# Mutating a minibinder against a protein from Aricia agestis

An aspartate sits at the heart of this binding site, a negative charge on a helix between a nonpolar proline and an isoleucine. It belongs to the target, the ejaculatory bulb-specific protein 3-like of the butterfly Aricia agestis.

Target sequence: MTSAYDDIDDNFDHNSQLNDIKQLRQLLDCFLDKGYCTEVESHIKAHLPDQIITNCQNCDTVQKHFARIFFNNVKKNFPEEYEEYKKKYDLDGKHLESLEKAISTF

Starting minibinder, 71 residues: SARYKYREELRTYNYMLKSYRGYQRQLKKDPGDEQTASLVAAFAKLLKAYEKELAKLKKQAKEEERRARGN

Predicted complex (target, then binder):
Amino acid sequence: MTSAYDDIDDNFDHNSQLNDIKQLRQLLDCFLDKGYCTEVESHIKAHLPDQIITNCQNCDTVQKHFARIFFNNVKKNFPEEYEEYKKKYDLDGKHLESLEKAISTF
Amino acid sequence: SARYKYREELRTYNYMLKSYRGYQRQLKKDPGDEQTASLVAAFAKLLKAYEKELAKLKKQAKEEERRARGN
């Protein structure tokens, strides 16, 4: 049985969006409440805390790859916004480092 | 707008609440499951933070809407 996260990634061109700096910024603005979210992006956004708290244990391979590329590209291109992302989604400061390690090979 | 932000945060809250209740049921079936107990605790903490933020956003949205009506 596919996880609750599968429908997010099945409808989304992950490499094209995450590797285009303008599209990455639009996605990040959605996640940080600075801009409009498409319906697909709202769906992804709604699952972010669950993915972070659980170390993506319910993610499939496509979802783990998406997350790995997202974090790598955001940290590279938008380090200040990455700090904002951490404040919003990792209140304890305990989960994002663990998550990134758990998905580092996907 | 505060109404838009409220709706987005509420969507996230509702997903977390569903996960939280699912893990609570697992913990009742296996109370010694330390991993599940840790997840329940983490979701409870984050849910409380979202409840506070949702209350603030709801208040802001009502004020913004009142000002738009000229009250």
């Amino acid at each position: 049985m596919t996880s609750a996260y599968d429908d997010i990634d099945d409808n989304f061109d992950h490499n094209s969006q995450l590797n285009d700096i303008k599209q990455l910024r639009q996605l990040l603005d959605c996640f940080l409440d600075k801009g409009y979210c498409t319906e697909v992006e709202s769906h992804i956004k709604a699952h972010l805390p669950d993915q972070i708290i659980t170390n993506c244990q319910n993610c499939d391979t496509v979802q783990k790859h998406f997350a790995r590329i997202f974090f790598n590209n955001v940290k590279k291109n938008f380090p200040e916004e990455y700090e904002e992302y951490k404040k919003k989604y990792d209140l304890d400061g305990k989960h994002l480092e663990s998550l990134e390690k758990a998905i580092s090979t996907f | 707008s505060a109404r838009y932000k409220y709706r987005e945060e509420l969507r996230t809250y509702n997903y977390m609440l569903k996960s939280y209740r699912g893990y609570q049921r697992q913990l009742k079936k296996d109370p010694g499951d330390e991993q599940t107990a840790s997840l329940v605790a983490a979701f409870a903490k984050l849910l409380k933070a979202y409840e506070k933020e949702l209350a603030k956003l709801k208040k802001q949205a009502k004020e913004e809407e009142r000002r738009a009506r000229g009250n």

That aspartate is Asp50, and the starting binder laid two helices across the surface around it. Helix 1 ran from the target's Cys37 past Ala46 and Pro49 to Gln57, while helix 2 covered the target's Ile53, Thr54, Leu91 and Asp92.

Every structure here, and every gain, loss or tie, is a computational estimate rather than a measurement. Each variant was made from, and compared with, the parent sequence, meaning the best design up to that point. All mutations were in the binder.

1. One would expect the p.Tyr50Trp variant to bind more tightly than the parent sequence. On binder helix 2, Tyr50 had only grazed the target's Pro49, Lys88 and Tyr89, whereas tryptophan settled against the latter two. Its broader ring probably spanned a gap that tyrosine left open. The binder's Glu9 also gained a salt bridge to the target's Lys45. The mutation was kept.

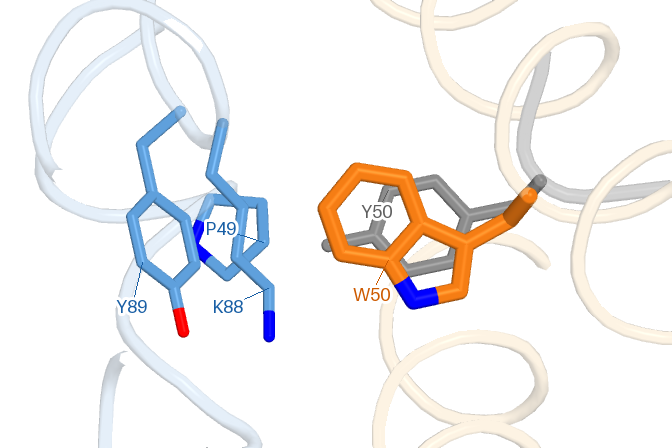
Close-up of p.Tyr50Trp, with the old side chain gray, the new one orange, and the target's Pro49, Lys88 and Tyr89 blue. Each close-up shows one of several predicted models, with close polar atoms joined by dashes; the text counts only contacts that most of the models share.

2. Modeled next was p.Thr12Leu, which appeared to impair binding severely. Thr12, on binder helix 1, had rested on the target's Ala46 and Pro49. With leucine, no reliable complex emerged, so there were no new contacts to inspect. The longer side chain may have been too large for this close approach between helices.

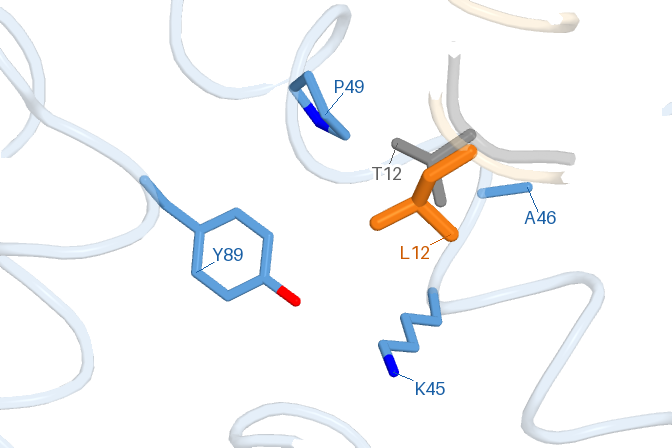
The p.Thr12Leu mutation beside the target's Lys45, Ala46, Pro49 and Tyr89.

3. With p.Glu9Leu + p.Lys45Arg, binding was predicted to be far poorer. The binder's Glu9 had formed salt bridges with the target's Lys45 and Lys88, and its own Lys45 had paired with the target's Asp92. The variant could not be placed with confidence. Since arginine preserves the positive charge, leucine among charged neighbors is the likelier culprit, though neither was tested alone.

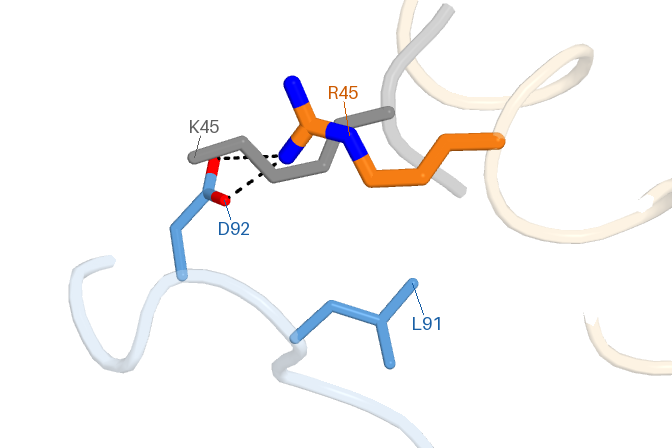
The p.Lys45Arg mutation with the target's Leu91 and Asp92.

4. The p.Ala49Met + p.Tyr50Trp-reversing pair, p.Ala49Met + p.Trp50Leu, would be expected to bind much more weakly. The binder's Ala49 had just reached the target's Leu91, and its Trp50 had lain against the target's Lys88 and Tyr89. No dependable bound structure remained. Losing the flat ring, crowding the position next door, or both could account for that.

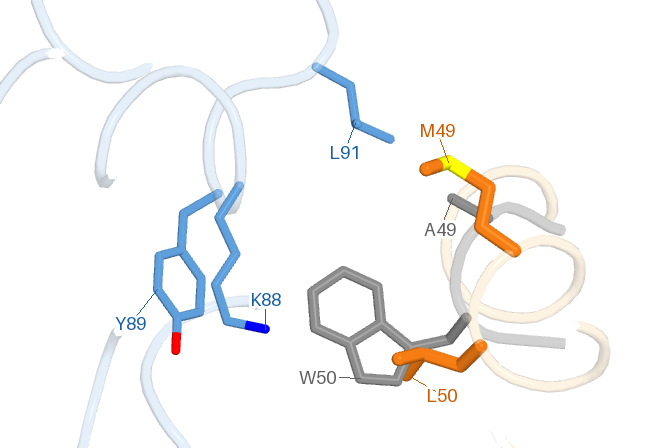
The p.Ala49Met + p.Trp50Leu mutations near the target's Lys88, Tyr89 and Leu91.

5. In the model, p.Glu9Asn + p.Arg11Tyr + p.Gly22Lys + p.Phe43His appeared to enhance binding. The binder's Asn9 traded salt bridges for hydrogen bonds to the target's Asp33 and Lys88, removing a negative charge that had sat close to Asp33. Its Tyr11 gave up a salt bridge with the target's Glu39 and hydrogen-bonded to the target's His43, while its Lys22 merely brushed the target's Asn58. On helix 2, the binder's His43 kept phenylalanine's contact with the target's Ile53 and added a hydrogen bond to Asp50. Better partners for the two aspartates plausibly helped, but no single mutation can be credited. All four were carried forward.

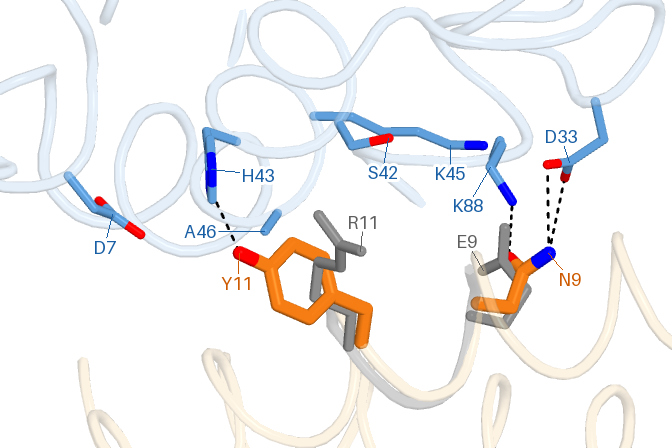
The p.Glu9Asn + p.Arg11Tyr mutations among target residues including Asp33, Ser42, His43 and Lys88.

6. Once p.Lys5Arg + p.Lys22Arg was made, predicted binding was poorer. On binder helix 1, Arg5 lay closer against the target's Asp33 than lysine had, and Arg22 only skimmed the target's Asp50 and Asn58. Neither formed a salt bridge, and the contacts do not explain the decline.

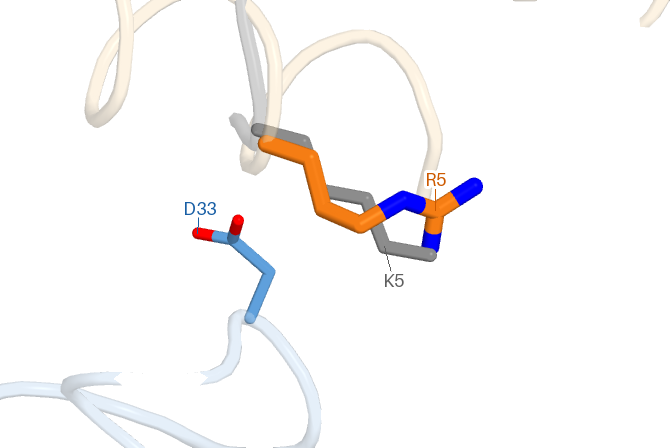
The p.Lys5Arg mutation next to the target's Asp33.

7. One would expect p.Tyr11Asn + p.Leu39Tyr to tighten binding. On binder helix 2, Leu39 had touched the target's Ile53 and Thr54. Tyrosine stayed on Thr54 and reached the target's Gln57 with a hydrogen bond, which leucine's side chain cannot make. The binder's Trp50 also gained a hydrogen bond to the backbone of the target's Lys88. Meanwhile its Asn11 lost the bond to the target's His43 and most of its packing, suggesting that those contacts were dispensable. Both mutations entered the parent sequence.

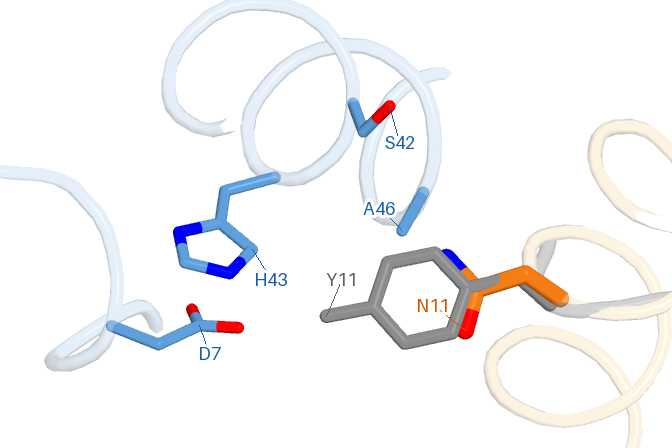
The p.Tyr11Asn mutation with the target's Asp7, Ser42, His43 and Ala46.

8. Modeling p.Ser19Asp + p.Tyr39Leu pointed to impaired binding. The binder's Ser19 had sat against the target's Asp50, so aspartate there brought two negative charges together. Leucine at binder position 39 regained the target's Ile53 but forfeited the hydrogen bond to Gln57. Either change could have contributed.

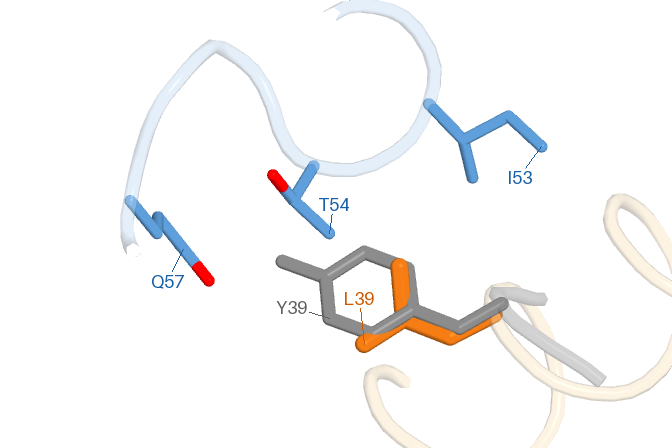
The p.Tyr39Leu mutation beside the target's Ile53, Thr54 and Gln57.

9. With p.Tyr23Asp + p.Gln35Tyr, computed binding was far poorer. Tyr23, on binder helix 1, had hydrogen-bonded to the target's Asp50 and Asn58 while leaning on Thr54. The short, acidic replacement kept none of this. Binder position 35 went from a faint contact with the target's Gln57 to no lasting one, so losing Tyr23 seems the larger cause.

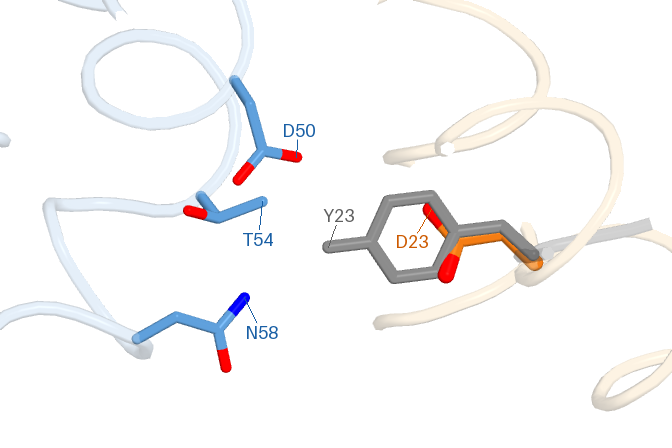
The p.Tyr23Asp mutation with the target's Asp50, Thr54 and Asn58.

10. The p.His43Ile + p.Ala49Gly variant would be expected to bind more weakly than the parent sequence. The binder's Ile43 still met the target's Ile53 but could not hydrogen-bond to Asp50. Its Gly49 lost alanine's contact with the target's Leu91, and its Trp50 lost the bond to the target's backbone. Glycine may also have loosened helix 2.

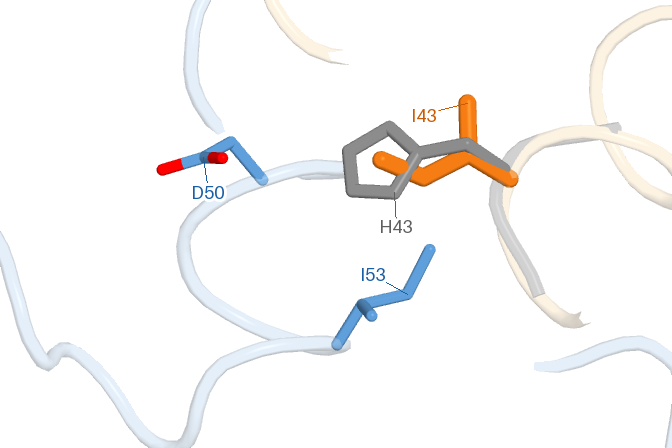
The p.His43Ile mutation near the target's Asp50 and Ile53.

11. Modeled together, p.Glu8Tyr + p.Tyr39Thr + p.Ala49Met + p.Trp50Lys appeared to impair binding greatly. The binder's Tyr8 exchanged a hydrogen bond to the target's Ser42 for one to the backbone of Cys37, a bond that the binder's Tyr4 lost. Its Thr39 no longer reached the target's Gln57, and its Met49 hardly met the target's Leu91. Its Lys50 replaced aromatic packing with a positive charge beside the target's Lys88, a plausible liability among several.

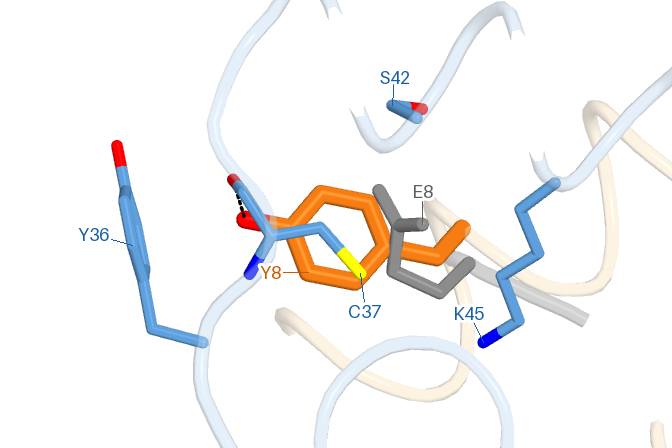
The p.Glu8Tyr mutation with the target's Tyr36, Cys37, Ser42 and Lys45.

12. With p.Tyr39Trp alone, binding was predicted to be comparable. Tryptophan dropped the hydrogen bond to the target's Gln57 but spread across Ile53, Thr54 and Gln57. Wider packing apparently made up for the lost bond. The parent sequence retained tyrosine.

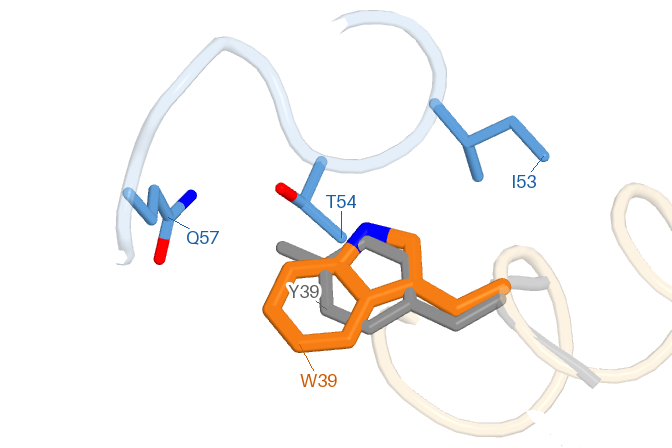
The p.Tyr39Trp mutation beside the target's Ile53, Thr54 and Gln57.

13. One would expect the p.Thr12Val + p.Ala42Pro variant to bind about as tightly as the parent sequence. The binder's Val12 kept the contacts with the target's Ala46 and Pro49 and added Lys45. Valine is nearly threonine's shape, which supports size as leucine's problem there. The binder's Pro42 stayed on the target's Ile53 and added His95, perhaps offsetting proline's usual cost in a helix. Neither mutation was kept.

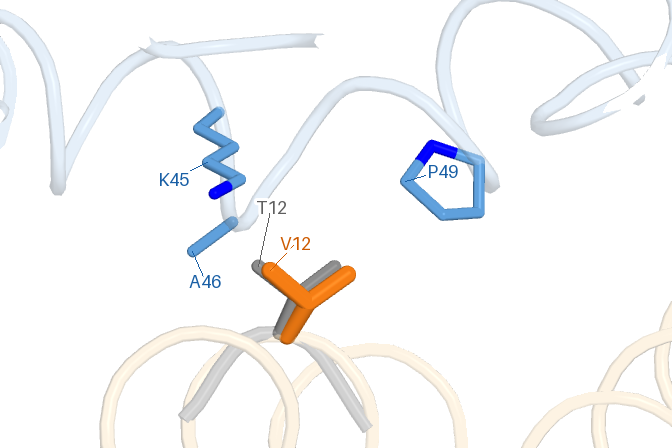
The p.Thr12Val mutation with the target's Lys45, Ala46 and Pro49.

14. In the model, p.Tyr4Ala + p.Tyr15Glu + p.His43Tyr + p.Ala49Ile appeared to weaken binding. The binder's Ala4 lost tyrosine's hold on the target's Tyr36 and Cys37, and its Ile49 made less contact with the target's Leu91 than alanine had. Its Glu15 still lay on the target's Ala46 and His47, though with a charge in place of a ring, and its Tyr43 hydrogen-bonded to the target's Asp50. The cost may have been shared.

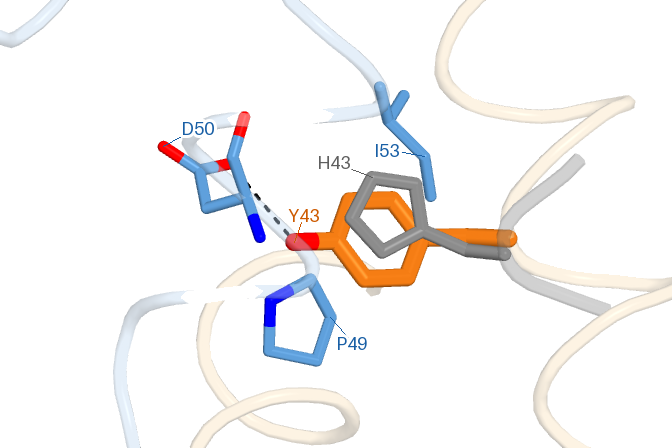
The p.His43Tyr mutation near the target's Pro49, Asp50 and Ile53.

15. After p.Lys22Leu, predicted binding was much the same. The binder's Lys22 had scarcely reached the target's Asn58, and leucine made no lasting contact, as would suit a position at the rim of the interface. Lysine stayed.

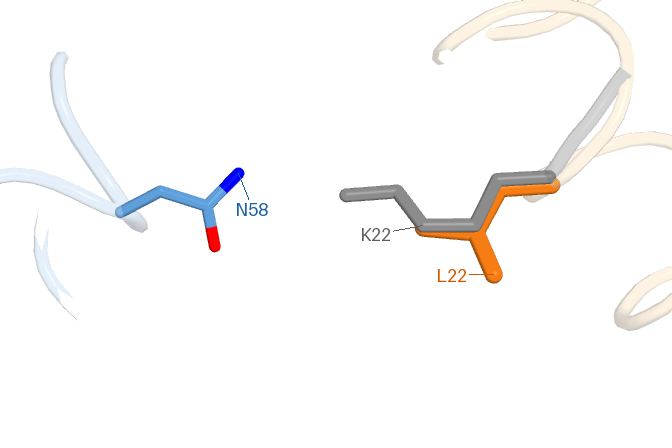
The p.Lys22Leu mutation and the target's Asn58.

16. The p.Tyr4Ala + p.Glu8Phe + p.Asn9Phe + p.His43Tyr variant would be expected to bind far more weakly. It yielded no trustworthy complex. The binder's Tyr4, Glu8 and Asn9 had hydrogen-bonded to the target's Cys37, Ser42, Asp33 and Lys88, and making all three nonpolar probably unfastened that end of helix 1.

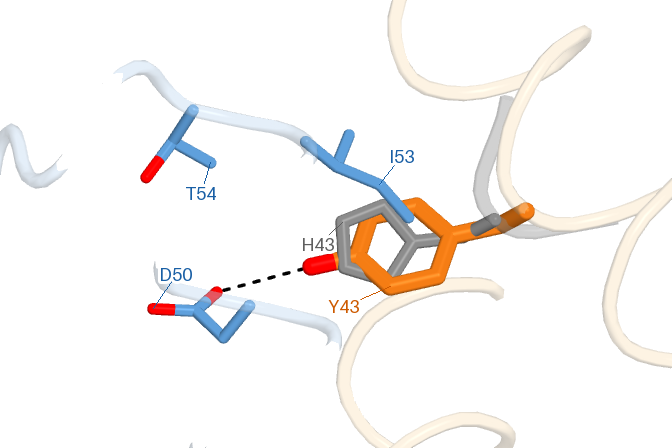
The p.His43Tyr mutation with the target's Asp50, Ile53 and Thr54.

17. Modeled by itself, p.His43Tyr appeared to leave binding essentially unaffected. Like histidine, tyrosine rested on the target's Asp50 and Ile53, and it hydrogen-bonded to both the side chain and the backbone of Asp50. This suggests that the losses in variants 14 and 16 came from the accompanying mutations. Histidine was retained.

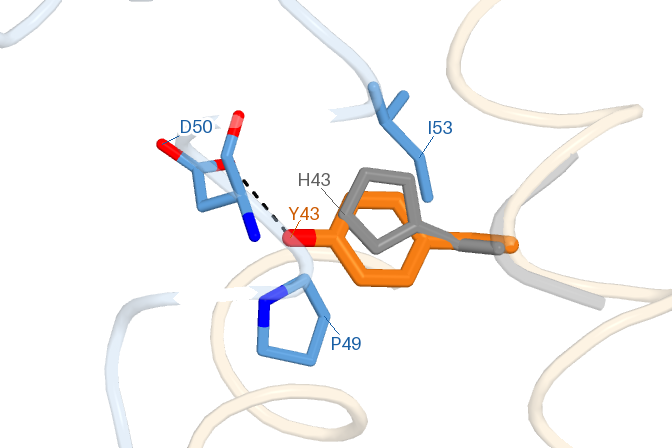
The p.His43Tyr mutation beside the target's Pro49, Asp50 and Ile53.

The best design overall was variant 7, which differed from the start by p.Glu9Asn + p.Arg11Asn + p.Gly22Lys + p.Leu39Tyr + p.Phe43His + p.Tyr50Trp. It was predicted to bind far better than the starting design, with a confidently modeled interface.

Final sequence: SARYKYRENLNTYNYMLKSYRKYQRQLKKDPGDEQTASYVAAHAKLLKAWEKELAKLKKQAKEEERRARGN

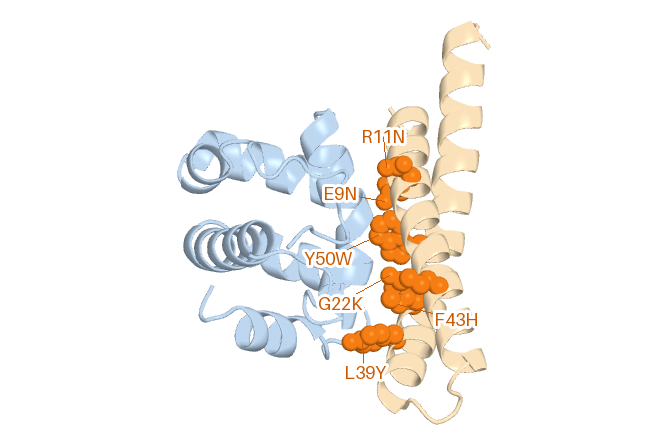
The whole final complex, with the target pale blue, the binder pale orange and the side chains that differ from the start as orange spheres.

Against this target, the predictions favor surrounding Asp50 with rings that can also donate hydrogen bonds: tyrosine at binder position 23, and histidine or tyrosine at 43. They favor large aromatics on either side, with tyrosine or tryptophan at 39 facing the target's Thr54 and Gln57, and tryptophan at 50 facing its Lys88 and Tyr89.

Compact side chains seem best where the chains come close: threonine or valine at binder position 12, against the target's Ala46 and Pro49, and alanine at 49, against its Leu91. The start of helix 1 appears to need hydrogen-bonding residues such as the binder's Tyr4, Glu8 and Asn9, while positions 11 and 22 contributed little direct contact in the final design.

Much of this rests on mutations made in groups. With that caution, the predictions argue against extra bulk at binder positions 12 and 49, nonpolar residues at 9, acids at 19 or 23 near the target's Asp50, and a positive charge at 50 beside the target's Lys88.